Side-chain requirements of a nanobody directed at a bacterial BON domain

The surface covered by the binder lay across several strands and adjoining loops of a bacterial BON domain-containing protein, where exposed hydrophobic side chains sat among arginines and aspartates. The binder was a nanobody of 112 residues. All structures and binding effects described here, however reasonable they appear, were computed and not measured.

Target sequence: MADPADVEATKYLRREFNRRQIDVTQADLRVMHHVAYIRGSLKAYKGGPPDLRKECENIAGYLKQTGRVKDVVIDCSFRA

Starting nanobody: EVQLVESGGGLVQAGGSLRLSCVASGIILEKNSIAWYRQPPGNERDWVATIYREKIYYADSVKGRFTVSRDNAKNTLYLQMNSLEPEDTATYYCWDGWDEIWGQGTLVTVSS

Backbone model:
């Protein structure tokens, strides 16, 4: 059973990546028990962040800082 | 086919210890988010702990008493339960979060 808080956090996670022009279509982004998992492959759209790994780390820091998640696990590849 | 099989449950006195095992086939535990849950009699399943790669997360109710470990060569997850209390009585399950697959469970009974 998906925890409603985890479902909402998953939606927020996806929106934060999309807001920054990051293509998540080849990625698997989920929050489970207050931990965000970023798996698969990420690519920046045109106009997106020049350093995708660094931007991914920035998003993770932001999510933890706002209290939306307890931790973020970055376990993905970054495509140019 | 993904399969998870728990074992090691039994009857133990309060203050005692047990070690549970979860043997996996069809997946590699090291590459997946695997969790321990427990279901006390007549209650819903409660999250206990999660392991992903080198990261381990615990529910507050078990922190300091329970320890998760993984033997990658045996594709086996362990739950070491110390300082057991009657409130720890439950059927314990391992769960593959990505595939949403449960094991059959192993019963732990803690007597006072």

Residues are numbered sequentially along each chain, not by an antibody scheme, and belong to the nanobody unless assigned to the target. Each mutant was compared with the parent sequence, the best design up to that point.

1. K55W and Y57E altered CDR2, where K55 formed a salt bridge with target D71, and Y57 lay against target V35 and D71, hydrogen-bonding to the latter. The mutant was predicted to bind far more weakly and had no reliable pose. Trading a positive charge for a negative one near an aspartate was probably unfavorable.

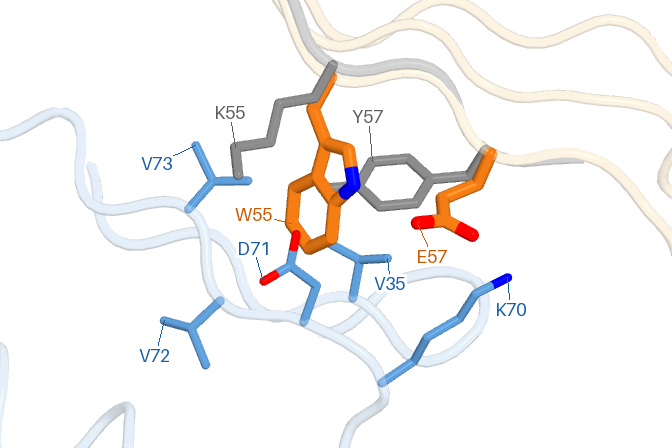
K55W and Y57E overlaid on the parent's pose near target V35 and D71, with old side chains gray, new ones orange and target residues blue. Only one of the repeated predictions is pictured each time, with dashes for its possible hydrogen bonds; some don't hold up in repeat predictions, and the text doesn't count them.

2. Y52E was combined with G97E. Y52, in CDR2, packed against target Y37, R39, V73 and D75 and hydrogen-bonded to that arginine and aspartate; G97, in CDR3, grazed target R30 and M32. The pair came out far behind in the prediction, without a dependable pose. Both carboxylates may have been ill-suited to these partly hydrophobic sites.

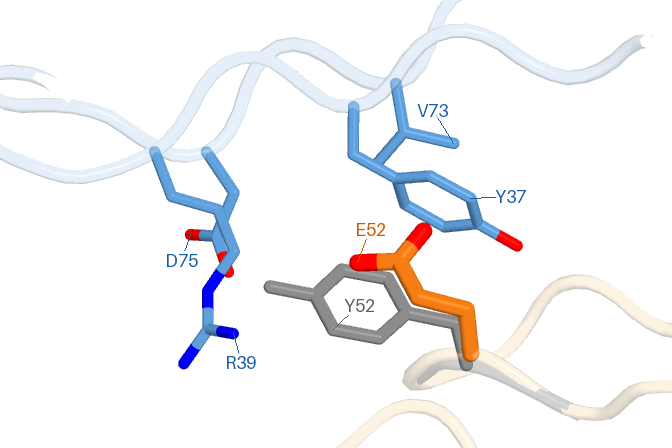
Y52E overlaid on the parent's pose beside target Y37, R39, V73 and D75.

3. Y52F alone removed the hydroxyl from the tyrosine that hydrogen-bonded to target R39 and D75. This change was predicted to be strongly deleterious. No trustworthy pose emerged, so it was unclear why so small a change mattered so much.

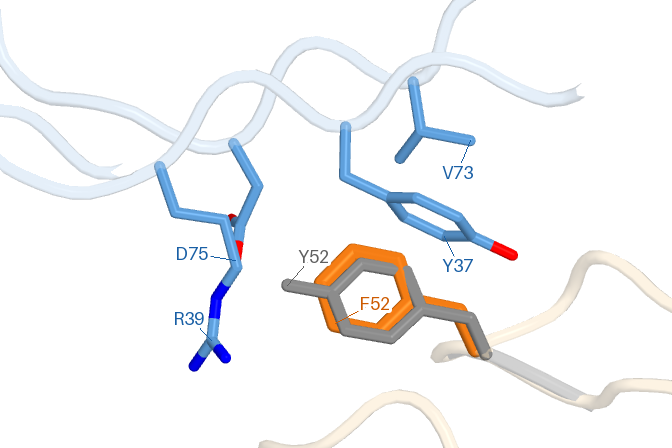
Y52F with target Y37, R39, V73 and D75.

4. S33V replaced a CDR1 serine that touched and hydrogen-bonded to target Y37, while G97M added a side chain beside target R30 and M32. The mutant was predicted to bind more tightly and became the parent sequence. V33 still leaned on target Y37; M97 packed against target R30, M32 and Y37 and made a backbone hydrogen bond to that arginine, which also paired with E100. The added hydrophobic contact plausibly outweighed the loss of the K55 salt bridge and of hydrogen bonds from S33 and W98, though neither change was tested alone.

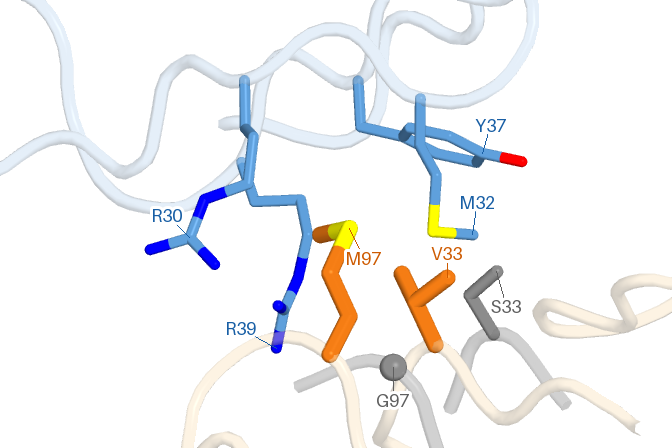
S33V and G97M with target R30, M32, Y37 and R39.

5. Y57T shortened the residue that now covered target V35, D71 and V73 and hydrogen-bonded to the aspartate. The mutant came out behind in the prediction. Threonine only brushed target V35, and the E100 salt bridge disappeared, although that of K55 returned. Tyrosine's reach probably let it serve both the valines and the aspartate.

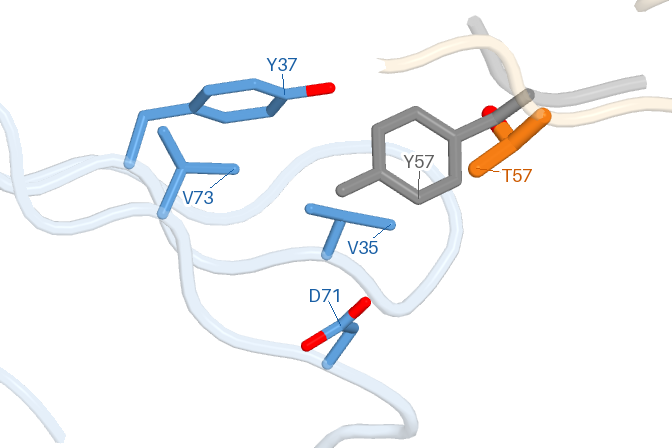
Y57T with target V35, Y37, D71 and V73.

6. D99G and E100N removed two acids from CDR3. D99 had no stable target contact, whereas E100 paired with target R30. Together they were predicted to be beneficial and were carried forward. Neither new residue held a steady contact, but W98 gained packing against target L29 and Y37 and K55 again paired with target D71, while Y52 left target R39. The effect was presumably indirect, perhaps through a more accommodating loop.

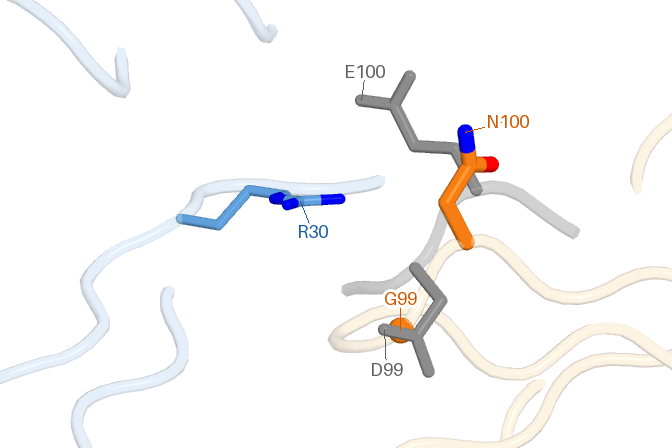
D99G and E100N with target R30.

7. K31L changed a CDR1 lysine that scarcely reached target R39, and W98Y a tryptophan spread across target D28, L29, R30, Y37 and R39. The mutant was predicted to bind more weakly. L31 made a backbone hydrogen bond to target R39, but Y98 retained only target D28 and R39, and the K55 salt bridge was lost. The smaller ring probably covered this broad patch less well.

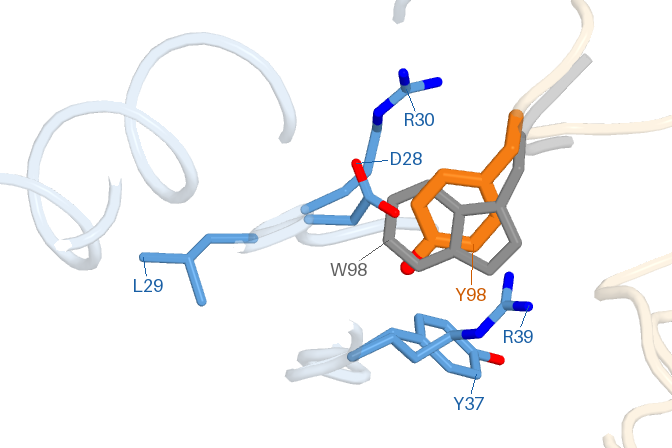
W98Y with target D28, L29, R30, Y37 and R39.

8. M97V and W98R replaced the neighboring CDR3 residues that together covered target D28, L29, R30, M32, Y37 and R39. In the prediction, this mutant came out behind. V97 touched only target M32, and R98 only target D28, through a salt bridge. That ion pair apparently could not make up for the lost packing and the broken K55 salt bridge.

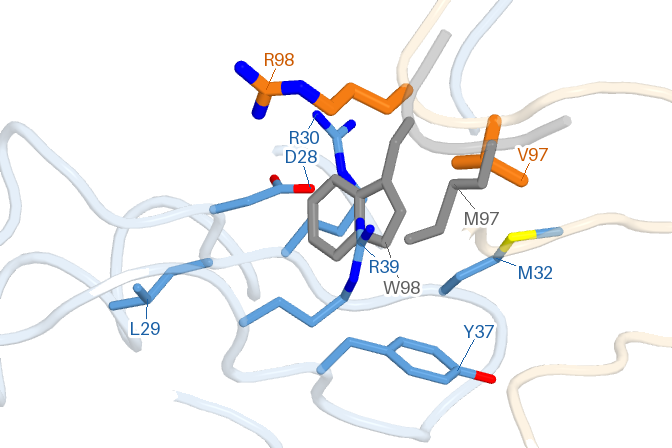
M97V and W98R with target D28, L29, R30, M32, Y37 and R39.

9. R53Q neutralized the CDR2 partner of target D75, and Y57Q removed the ring from target V35 and D71. The combination was predicted to be severely deleterious, and no convincing pose was found. Loss of the salt bridge, the ring or both could have been responsible.

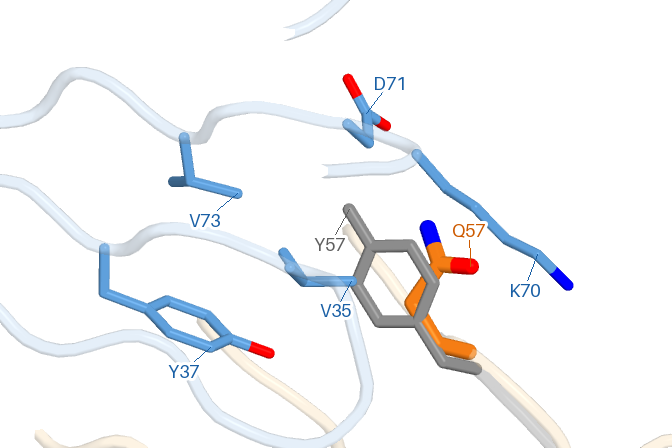
Y57Q with target V35, Y37, K70, D71 and V73.

10. R53K kept a positive charge in place of the arginine facing target D75, again alongside Y57Q at target V35 and D71. The mutant was predicted to bind much more weakly, with its pose unresolved. This cast suspicion on the shared Y57Q, although lysine might also have been an inadequate substitute for arginine.

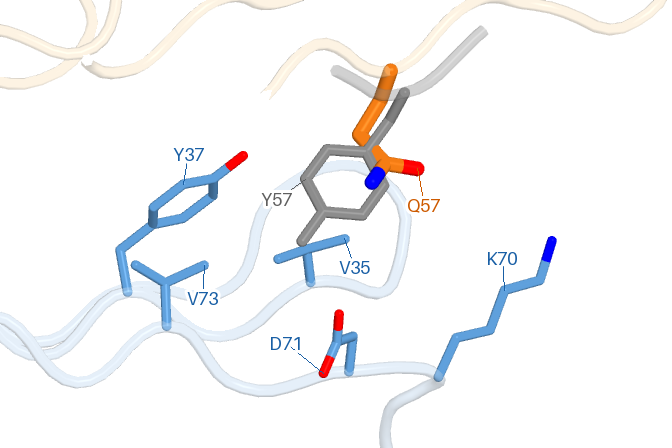
Y57Q, from the mutant with R53K, near target V35, D71 and V73.

11. V33W enlarged the residue resting on target Y37, while Y57S shrank the one on target V35 and D71. These changes came out far behind in the prediction and left the binder's placement uncertain. Crowding at the first site and a gap at the second were both plausible.

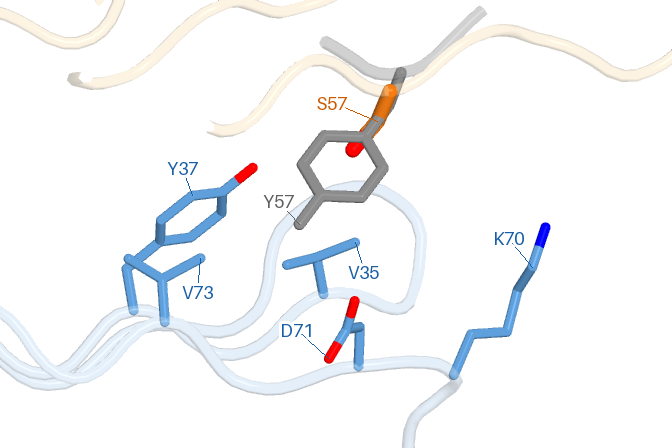
Y57S with target V35, Y37, K70, D71 and V73.

12. Y52M and Y57N replaced two CDR2 tyrosines, the first touching target V73 and D75, the second target V35 and D71, each hydrogen-bonded to its aspartate. The pair was predicted to be deleterious. M52 kept its neighbors and added target Y37, whereas N57 held only target V35. Both hydrogen bonds were gone, but the reduced coverage at position 57 seemed the likelier cost.

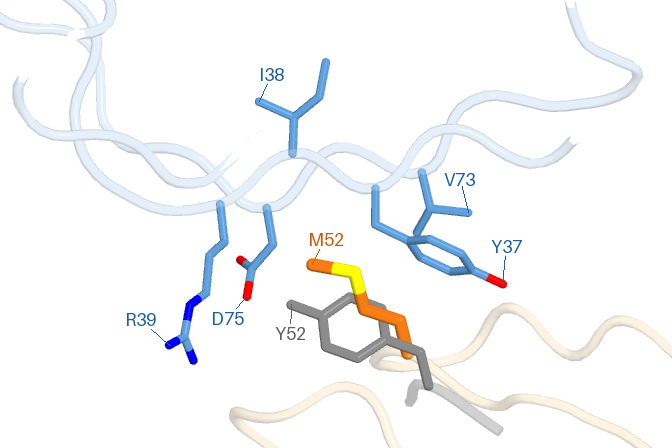
Y52M with target Y37, I38, R39, V73 and D75.

13. Y52N, at target V73 and D75, accompanied W98H, on the patch between target D28 and R39. The mutant was predicted to bind far more weakly and yielded no credible pose. Smaller, more polar side chains probably gave up too much packing.

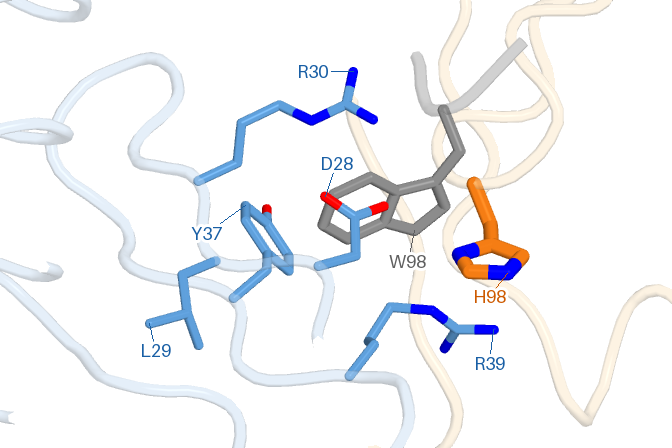
W98H with target D28, L29, R30, Y37 and R39.

14. Y52V alone replaced the tyrosine that touched target V73 and hydrogen-bonded to target D75. It came out ahead in the prediction and entered the parent sequence. Valine gave up the aspartate and packed against target Y37 and V73, suggesting that a compact hydrophobic group suited this spot. The hydroxyl was thus dispensable here, so its loss was not a sufficient explanation for Y52F, which had been tested in an earlier background.

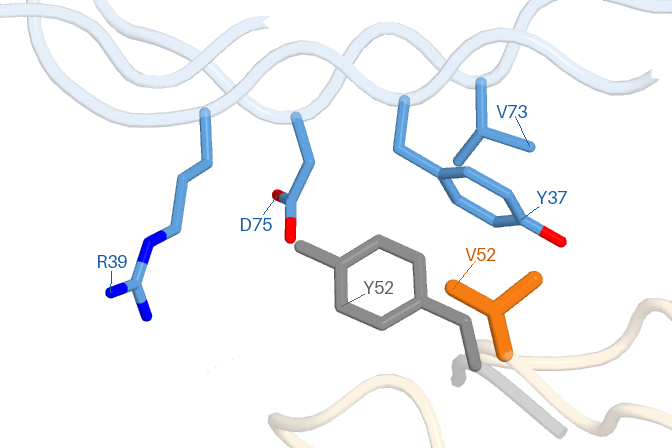
Y52V with target Y37, R39, V73 and D75.

15. T50K changed a CDR2 threonine at the fringe of target M32 and Y37, and W95I a CDR3 tryptophan lying on target R30 and M32. The prediction placed the mutant far behind, with no reliable pose. Burying a lysine or removing the large ring may have disrupted packing around the target methionine.

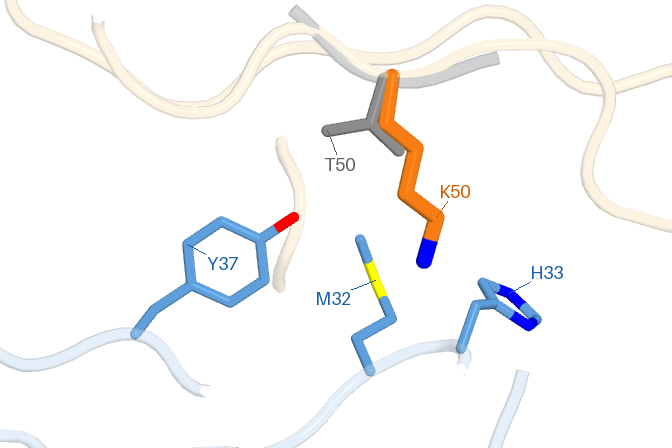
T50K overlaid on the parent's pose beside target M32, H33 and Y37.

16. V33F enlarged the valine on target Y37, and W98E replaced the tryptophan on target D28, R30, Y37 and R39. The pair was predicted to be strongly deleterious, and no pose could be trusted. Phenylalanine may have crowded the site, while glutamate offered little packing surface and could have repelled target D28.

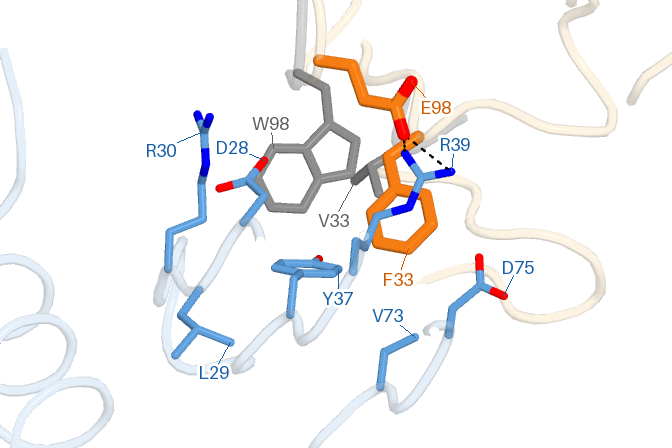
V33F and W98E with target D28, L29, R30, Y37, R39, V73 and D75.

The best design was mutant 14, carrying S33V, Y52V, G97M, D99G and E100N. It was predicted to bind far more tightly than the starting nanobody, although its modelled interface was only moderately certain.

Final nanobody: EVQLVESGGGLVQAGGSLRLSCVASGIILEKNVIAWYRQPPGNERDWVATIVREKIYYADSVKGRFTVSRDNAKNTLYLQMNSLEPEDTATYYCWDMWGNIWGQGTLVTVSS

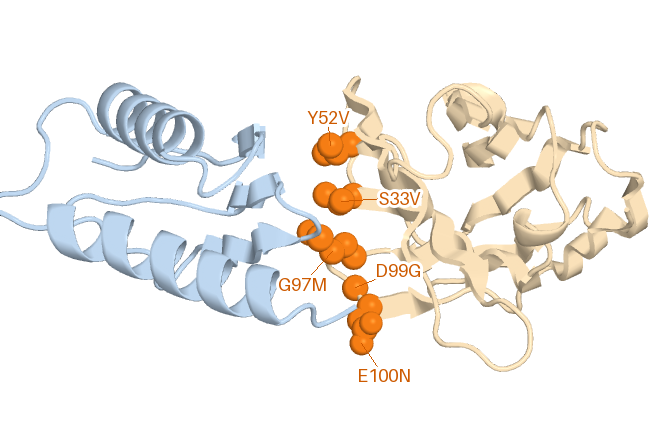
The final complex, with the target pale blue, the binder pale orange and side chains differing from the start as orange spheres.

Overall, the predictions favored hydrophobic coverage of target Y37, M32 and the nearby arginines: compact valines at positions 33 and 52, methionine at 97, and tryptophans at 95 and 98. In CDR2 they favored tyrosine at 57, spanning target V35 and D71, and retained R53 and K55 opposite target D75 and D71. Framework residues Y37 and W47, never varied, held target H33. The predictions argued against shrinking Y57 or W98, placing aromatic rings at 33, introducing charges at the hydrophobic contacts, or keeping both acids at 99 and 100. Only Y52F, Y52V and Y57T were tested singly, so the other preferences remained inferences from paired changes.